# Interface substitutions in a minibinder against DinB

The starting design was a helical minibinder of 77 residues, modelled with its third and fourth helices lying against the damage-inducible protein DinB from an Actinomycetota bacterium.

Target sequence: MISVERLLKHMAWANQKVYSAAENLPDEAFGAYIVNPEWTVARILEHIVGGATWYVNRLEIEKWKEIPTPKSGADVRVLKTMLADFDAKILSAVKHGEGKITGKYDGKDITRERSTIISQAVHHATEHRAQLIDALEFKGYKVIRFIADATWTSPKEFTCHQITR

Starting binder sequence: MNAILKFLIDILRKTKDPEVILETIKTLRDALRSGALKGITYDDRTQARRAAYKAVQKNGDDDADEEFMIDMFDVFQ

Folding the sequences together gives this model.
């Protein structure tokens, strides 16, 4: 049986790899987009971290934090650090086991499974990492797609066979 | 920016009353969900989200905080 802990470690690893690559982008890359000019590389980077802090909040760990829109690799380094912290908090929440979380909405209690929130966090990060990589590649920035989890038994890093032309 | 959206954002920036904050966030939610506001961009949603966040942090109560968090993914993103 595949553990939720392993899925969260894979998410955290993949997030760090992508943000480490984004730290090295020239400033002009942060304005890149495919079709919708609202969904720039900068906005996708902000949005991944924004999702992470939202899931940390929904797991009752801490309040949501406003995420700045990055303009440079130095800004991405800040986001990378924030994302590592949020991913670690989501992982630590697995130790609380199965259960429900009840919050209020318009004066009414709304109950959700903890596992639903954790599952959403993994899917959200994965979908937007793919979106980010596509936007970068569309504008000619080479990015490695990660298809392996660094927490697997192999000590060697994996390179995605993303390199085309 | 849509004039109604600008008006609601200006309320969030000026008010210190947590009940006004709560009701303004609910009004933003309903207006954005209905599609009644035309020409709303991602930047407009971001400005609304940031104005709501600052208002809740400075002057919100538990009800306003929870309403903001519920709506963050549905309408402010």
């Amino acid at each position: 049986m595949i553990s939720v802990e392993r899925l969260l470690k894979h998410m955290a690893w993949a997030n760090q790899k992508v943000y480490s690559a984004a730290e090295n982008l020239p400033d002009e890359a942060f304005g890149a987009y495919i079709v919708n000019p609202e969904w720039t590389v900068a906005r996708i980077l902000e949005h991944i971290v924004g999702g992470a802090t939202w899931y940390v909040n929904r797991l009752e760990i801490e309040k949501w934090k406003e995420i700045p829109t990055p303009k440079s690799g130095a800004d991405v380094r800040v986001l990378k650090t924030m994302l590592a912290d949020f991913d670690a908090k989501i992982l630590s929440a697995v130790k609380h086991g199965e259960g429900k979380i009840t919050g209020k909405y318009d004066g009414k209690d709304i109950t959700r499974e903890r596992s639903t929130i954790i599952s959403q966090a993994v899917h959200h990060a994965t979908e937007h990492r793919a979106q980010l990589i596509d936007a970068l590649e569309f504008k000619g920035y080479k990015v490695i797609r990660f298809i392996a989890d660094a927490t697997w038994t192999s000590p060697k890093e994996f390179t995605c066979h993303q390199i085309t032309r | 920016m849509n004039a109604i959206l600008k008006f609601l954002i200006d309320i969030l920036r000026k008010t210190k009353d947590p009940e006004v904050i709560l009701e303004t966030i609910k009004t933003l939610r309903d207006a954005l969900r209905s599609g009644a506001l035309k020409g709303i961009t991602y930047d407009d949603r971001t400005q609304a989200r940031r104005a709501a966040y600052k208002a809740v942090q400075k002057n919100g109560d538990d009800d306003a905080d929870e309403e903001f968090m519920i709506d963050m993914f549905d309408v402010f993103q």

Binder helix 3 formed salt bridges with target Arg43, Glu46 and Glu66, while helix 4 laid nonpolar side chains against target Trp54 and Trp64. All structures and binding effects described here were predicted by computation, and none was measured.

Each step modified the incumbent, the best design up to that point. Residues belong to the binder unless assigned to the target.

## Step 1

R33W, R49Q, R50Q and F73S replaced a hydrogen-bond partner of target Tyr105, both arginines paired with target Glu46 and Glu66, and a ring against target Trp54. The variant was predicted to bind worse. It had no reliable pose, although neutralizing the arginines plausibly cost electrostatic attraction.

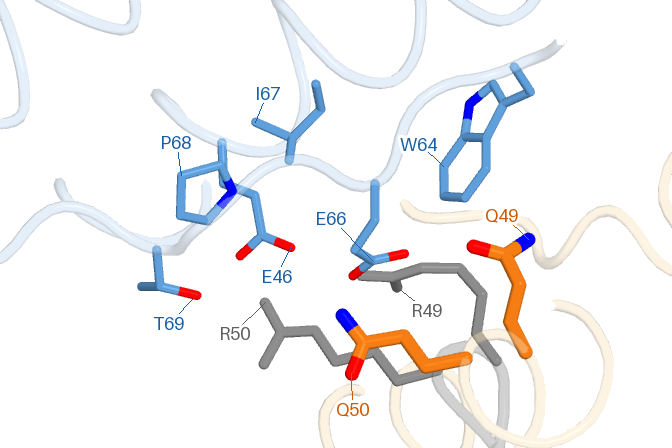
R49Q and R50Q overlaid on the incumbent's pose near target Glu46 and Glu66, with old side chains gray, new ones orange and target residues blue. In every panel, a dashed line is a polar contact in that particular model; the discussion ignores those that don't recur across predictions.

## Step 2

K26F, Y42N, D43S and F73Y were combined. Lys26 had no steady partner, Tyr42 and Asp43 engaged target Arg43, and Phe73 met target Gly51, Trp54 and His124. The combination underperformed in silico. Its placement was uncertain, leaving the cause unresolved.

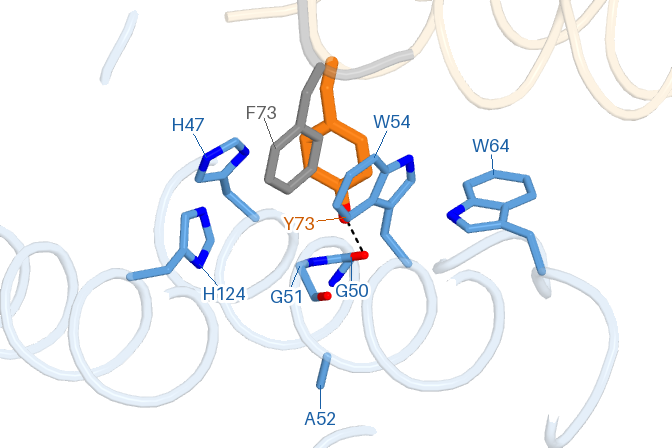
F73Y among target Gly51, Trp54 and His124.

## Step 3

D43P, Y53N, E67N and M72K altered the salt bridge to target Arg43, the packing of Tyr53 and Met72 on target Trp64, and the unengaged Glu67. These substitutions were expected to hurt. No dependable pose emerged, but a helical proline and a charge beside tryptophans could both have been costly.

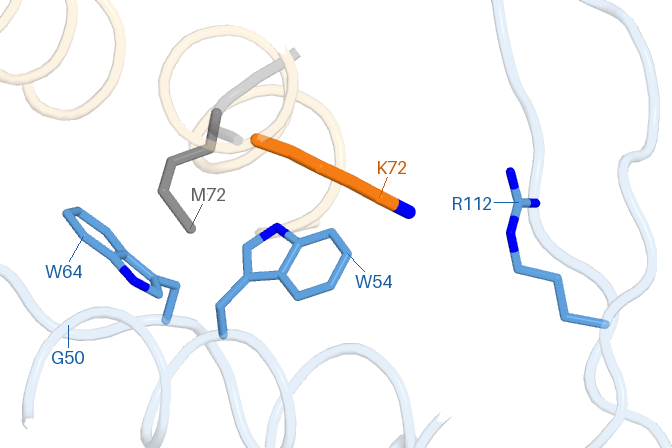
M72K overlaid on the incumbent's pose beside target Trp54 and Trp64.

## Step 4

D43N, Q57R and F68W changed the partner of target Arg43, a glutamine without steady contacts, and a ring resting on target Trp64. Predicted binding was about the same, and the incumbent was kept.

Arg57 packed against target Lys63 and hydrogen-bonded to the backbone of target Trp64. Asn43 and Trp68 held no steady contacts, however, and Ile70, Met72 and Gln77 also lost interactions. Gains and losses may have cancelled.

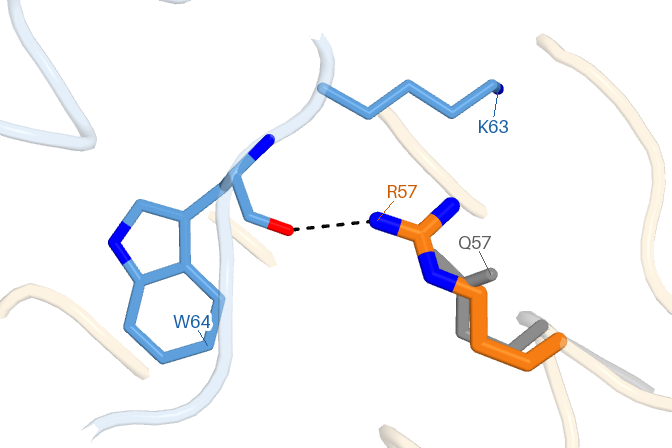
Q57R beside target Lys63 and Trp64.

## Step 5

R33I, R50Y and E67F were introduced together. Arg33 had bonded to target Tyr105, and Arg50 to target Glu46, Glu66, Ile67 and Thr69, whereas Glu67 was free. The result was expected to be a weaker binder. Its contacts could not be assigned, but tyrosine's inability to form salt bridges offered one explanation.

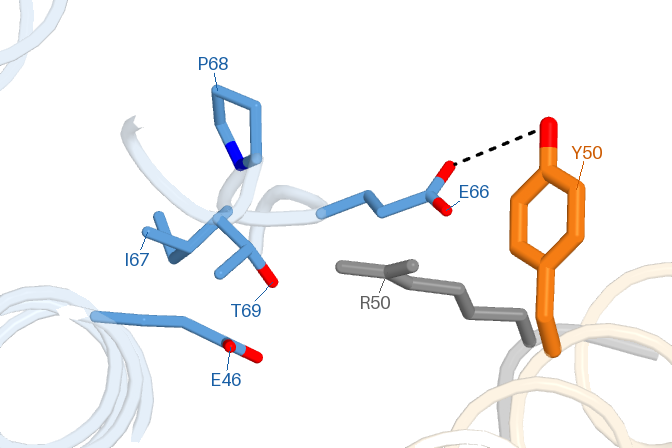
R50Y near target Glu46, Glu66 and Thr69.

## Step 6

Y42S, D65N, M69L and I70V changed residues touching target Trp39, Lys63, Trp54 and Tyr105, respectively. The set was predicted to destabilize the complex. Without a trustworthy pose, the effects of the conservative exchanges could not be separated from the loss of a ring and a charge.

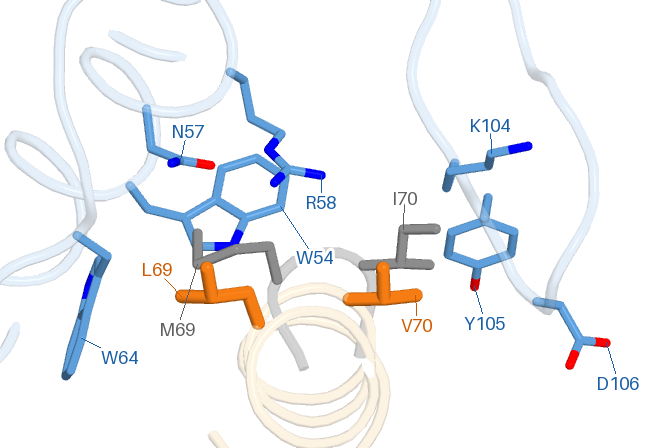
M69L and I70V near target Trp54, Trp64, Lys104 and Tyr105.

## Step 7

R33K, D43I, M69A and Q77K replaced partners of target Tyr105, Arg43, Trp54 and His47, in that order. This variant underperformed in silico and could not be placed reliably. Alanine may have been too small to pack against the target tryptophan.

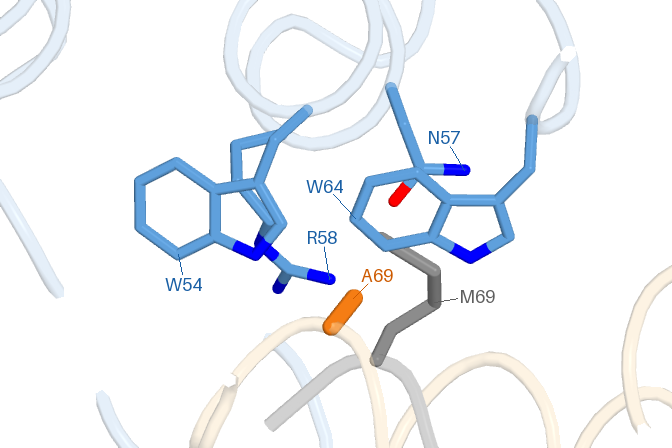
M69A beside target Trp54, Asn57 and Trp64.

## Step 8

R29E, Y53I and F73L affected an arginine grazing target Asp106 and the rings lying on target Trp64 and Trp54. Binding was predicted to be worse. The pose was unresolved, so charge repulsion and lost aromatic packing remained only candidate causes.

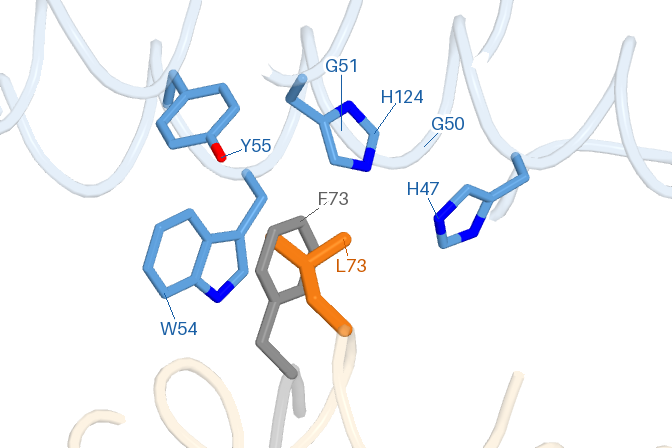
F73L among target Gly51, Trp54 and His124.

## Step 9

Y42I, R50W and Y53D replaced a tyrosine against target Glu38, Trp39 and Arg43, along with neighbors of target Glu66. Together they were expected to hurt. No convincing pose was found, but removing a positive charge and adding a negative one probably suited this acidic patch poorly.

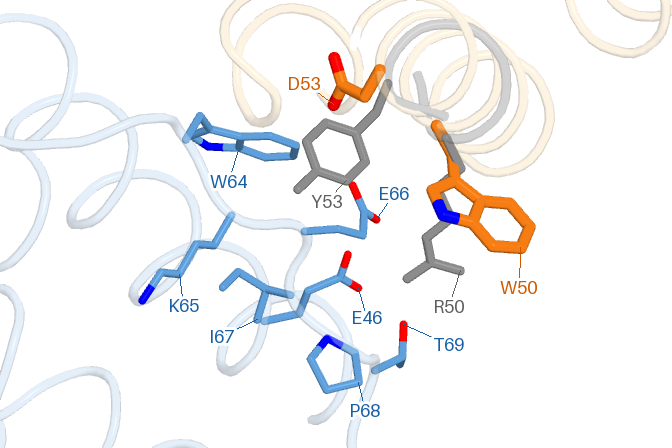
R50W and Y53D overlaid on the incumbent's pose near target Glu46, Trp64 and Glu66.

## Step 10

R49K, Y53K and M72Y altered a partner of target Glu46 and Glu66 and side chains covering target Trp64. The incumbent outperformed this variant in silico. The new geometry was uncertain; because position 49 kept its charge, disturbed packing was a plausible cause.

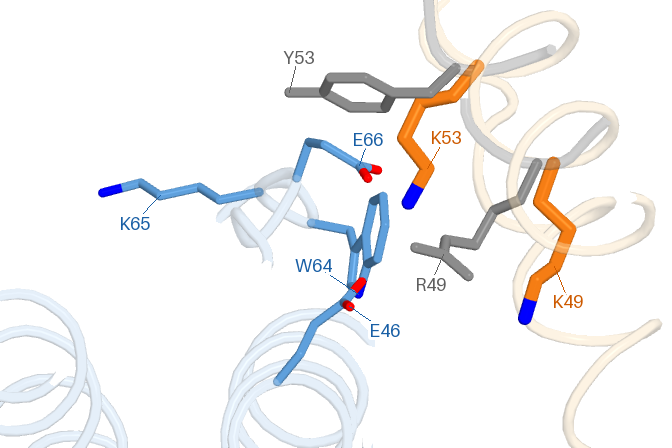
R49K and Y53K overlaid on the incumbent's pose near target Glu46, Trp64 and Glu66.

## Step 11

R29Y, E66R and F68A were tested jointly. Arg29 had brushed target Asp106, binder Glu66 had engaged target Arg58 and Lys104, and Phe68 had rested on target Trp64. The changes were predicted to destabilize the complex. No pose was secure, although Arg66 might have repelled those basic target residues.

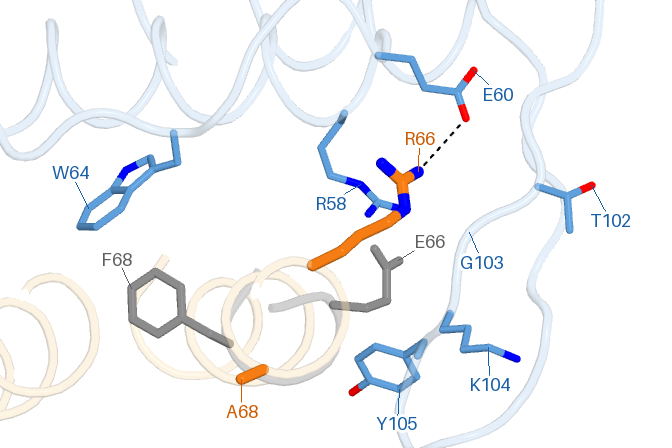
E66R and F68A near target Arg58, Trp64 and Lys104.

## Step 12

R49E, R50Y, D71E and M72F replaced the arginines facing target Glu46 and Glu66, an unengaged aspartate, and a methionine on target Trp54 and Trp64. A weaker binder was expected. Its contacts were undetermined, but charge reversal opposite the glutamates was a likely liability.

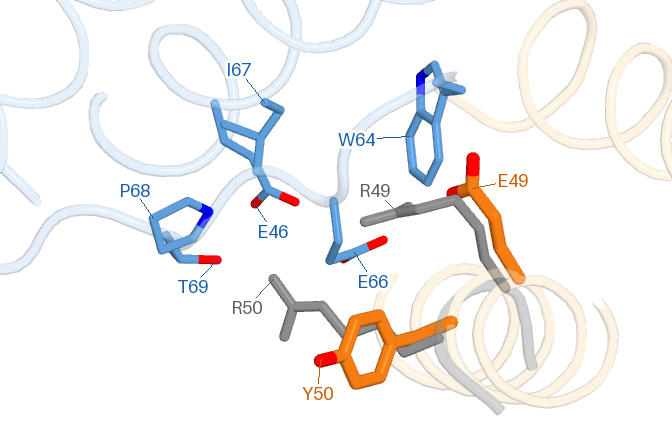
R49E and R50Y overlaid on the incumbent's pose near target Glu46 and Glu66.

## Step 13

M69V alone shortened a helix 4 side chain that lay against target Trp54, Asn57 and Trp64. The variant was predicted to bind better and became the incumbent.

Val69 kept the hydrogen bond from its backbone to target Trp54 but packed only against target Asn57, so the contacts did not explain the gain. A compact, branched nonpolar group may have fitted with less conformational cost than flexible methionine.

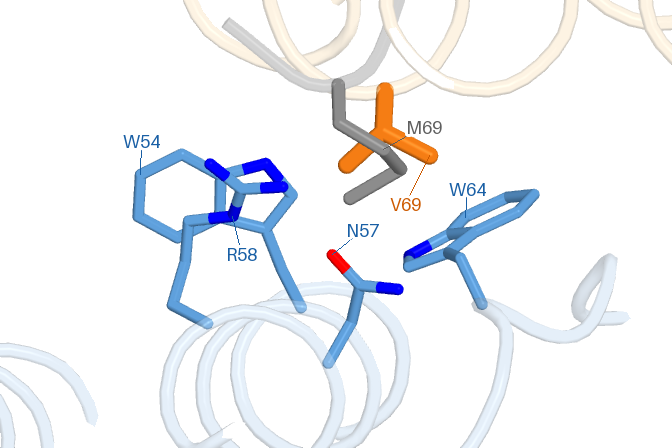
M69V beside target Trp54, Asn57, Arg58 and Trp64.

## Step 14

Y42M, D71F and M72L were added to the Val69 design. There, Tyr42 lay against target Glu38 and Arg43 and hydrogen-bonded to target Glu46, Asp71 had no steady partner, and Met72 touched target Trp54 and Trp64. This variant was expected to be a far stronger binder, and all three substitutions were carried forward.

Met42 retained its backbone hydrogen bond to target Glu38 and extended its packing to target Trp39. Leu72 still met both tryptophans, and Phe71 remained unengaged. Elsewhere, Asp43 and Thr46 regained bonds to target Arg43, and Arg49 settled against target Trp64. Helix 3 may have seated better, although no single substitution could be credited.

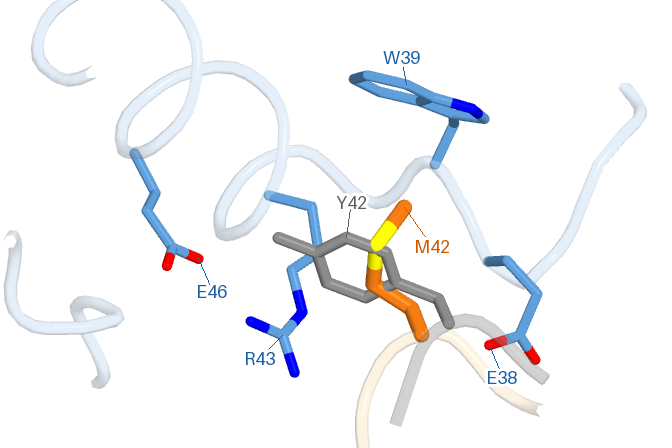
Y42M among target Glu38, Trp39, Arg43 and Glu46.

## Step 15

M42Y, V69D, L72F and D74K changed the methionine on target Trp39, the valine and leucine on target Trp54, and an aspartate lacking steady contacts. Predicted binding was far worse, with no reliable pose. Burying the charge of Asp69 beside tryptophan may have contributed.

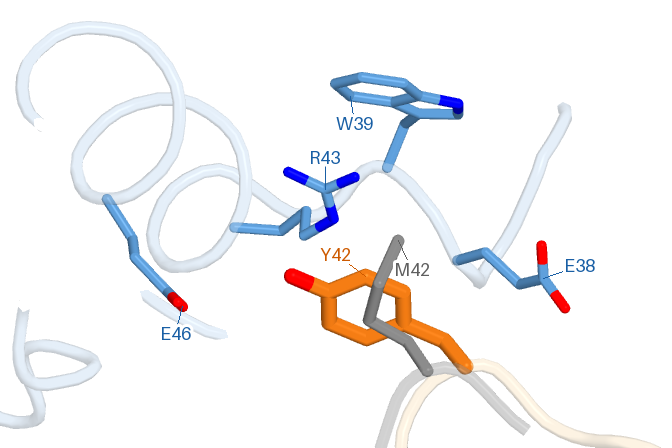
M42Y near target Glu38, Trp39 and Arg43.

## Step 16

M42Y, F68L and V69S replaced side chains packed against target Trp39, Trp64 and Trp54, respectively. The variant underperformed by a wide margin in silico.

Tyr42 hydrogen-bonded to target Arg43 but left target Trp39, Thr46 lost its hydrogen bond, and Leu68 made no steady contact. Ser69 bonded to target Asn57 and Arg58 instead of engaging target Trp54. The new polar contacts apparently failed to compensate for lost packing on the tryptophans.

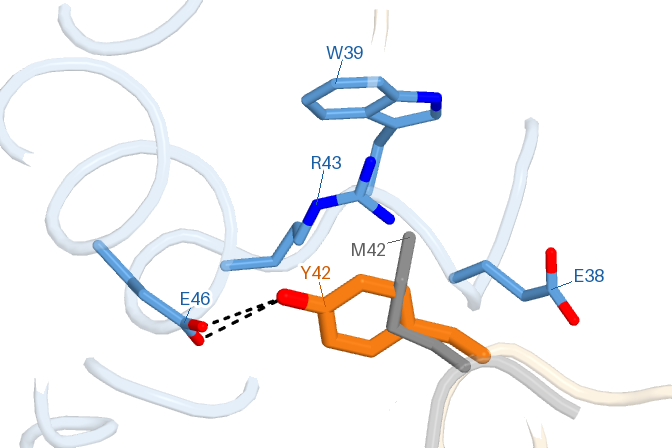
M42Y beside target Trp39, Arg43 and Glu46.

## Step 17

A31L, R33K, D65E and L72P were combined. Ala31 was unengaged, Arg33 and Asp65 only grazed target Asp106 and Lys63, and Leu72 spanned target Trp54 and Trp64. The set was expected to hurt substantially.

Leu31 stayed free, while Lys33 and Glu65 turned the grazing contacts into salt bridges. However, Pro72 and Val69 no longer packed against target Trp54, and binder Arg49 and Glu66 lost hydrogen bonds to the target backbone. Proline, which lacks a backbone amide hydrogen, may have distorted helix 4.

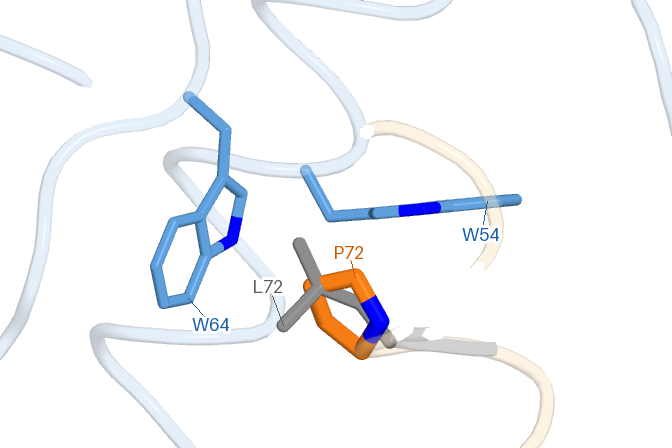
L72P beside target Trp54 and Trp64.

## Step 18

L5M, I70N, F73H and Q77H changed an unengaged helix 1 leucine, an isoleucine on target Lys104, a ring on target Trp54, and a terminal glutamine skimming target His47. The substitutions were predicted to stabilize the complex and were retained.

Asn70 hydrogen-bonded to the backbone of target Lys104 and lay against target Tyr105, to which Arg33 regained its bond. His73 preserved the contact with target Trp54, His77 touched the target only lightly, and Met5 had no steady partner. Pairing an amide with the target's strand backbone may have helped, but this was not isolated.

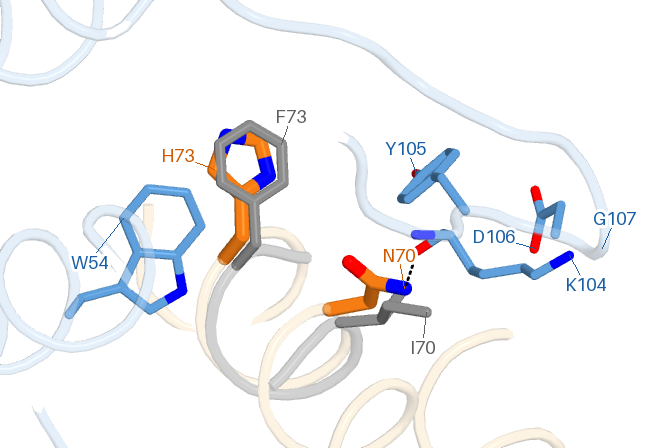
I70N and F73H near target Trp54, Lys104 and Tyr105.

## Final design and target preferences

The step 18 design was the best overall and was predicted to bind far better than the start, with a confidently modelled interface. It carried L5M, Y42M, M69V, I70N, D71F, M72L, F73H and Q77H.

Final binder sequence: MNAIMKFLIDILRKTKDPEVILETIKTLRDALRSGALKGITMDDRTQARRAAYKAVQKNGDDDADEEFVNFLHDVFH

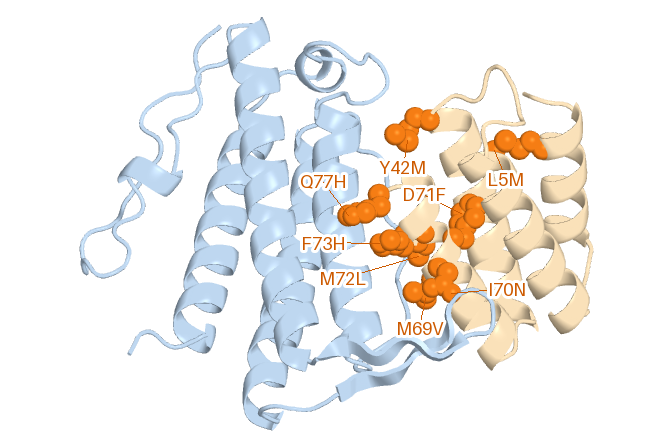
The final complex, with the target pale blue, the binder pale orange and side chains differing from the start shown as orange spheres.

The predictions favored covering target Trp54 and Trp64 with aliphatic residues at 69 and 72 (valine and leucine) and aromatic rings at 53, 68 and 73. They also favored a flexible nonpolar residue, methionine, at 42 against target Trp39.

Around this packing, the preferred designs matched charges: Arg49 and Arg50 faced target Glu46 and Glu66, Asp43 faced target Arg43, and binder Glu66 faced target Arg58. In the final model, polar Arg33, Asn70 and Asp74 engaged the target strand at Lys104 and Tyr105.

The predictions disfavored variants that removed those charge pairs, put tiny or polar residues at 69, or placed proline, lysine or aromatic rings at 72. New hydrogen bonds and salt bridges did not rescue variants in which position 69 lost its packing on target Trp54. Only M69V was tested alone, so the other preferences remained inferences from combined substitutions.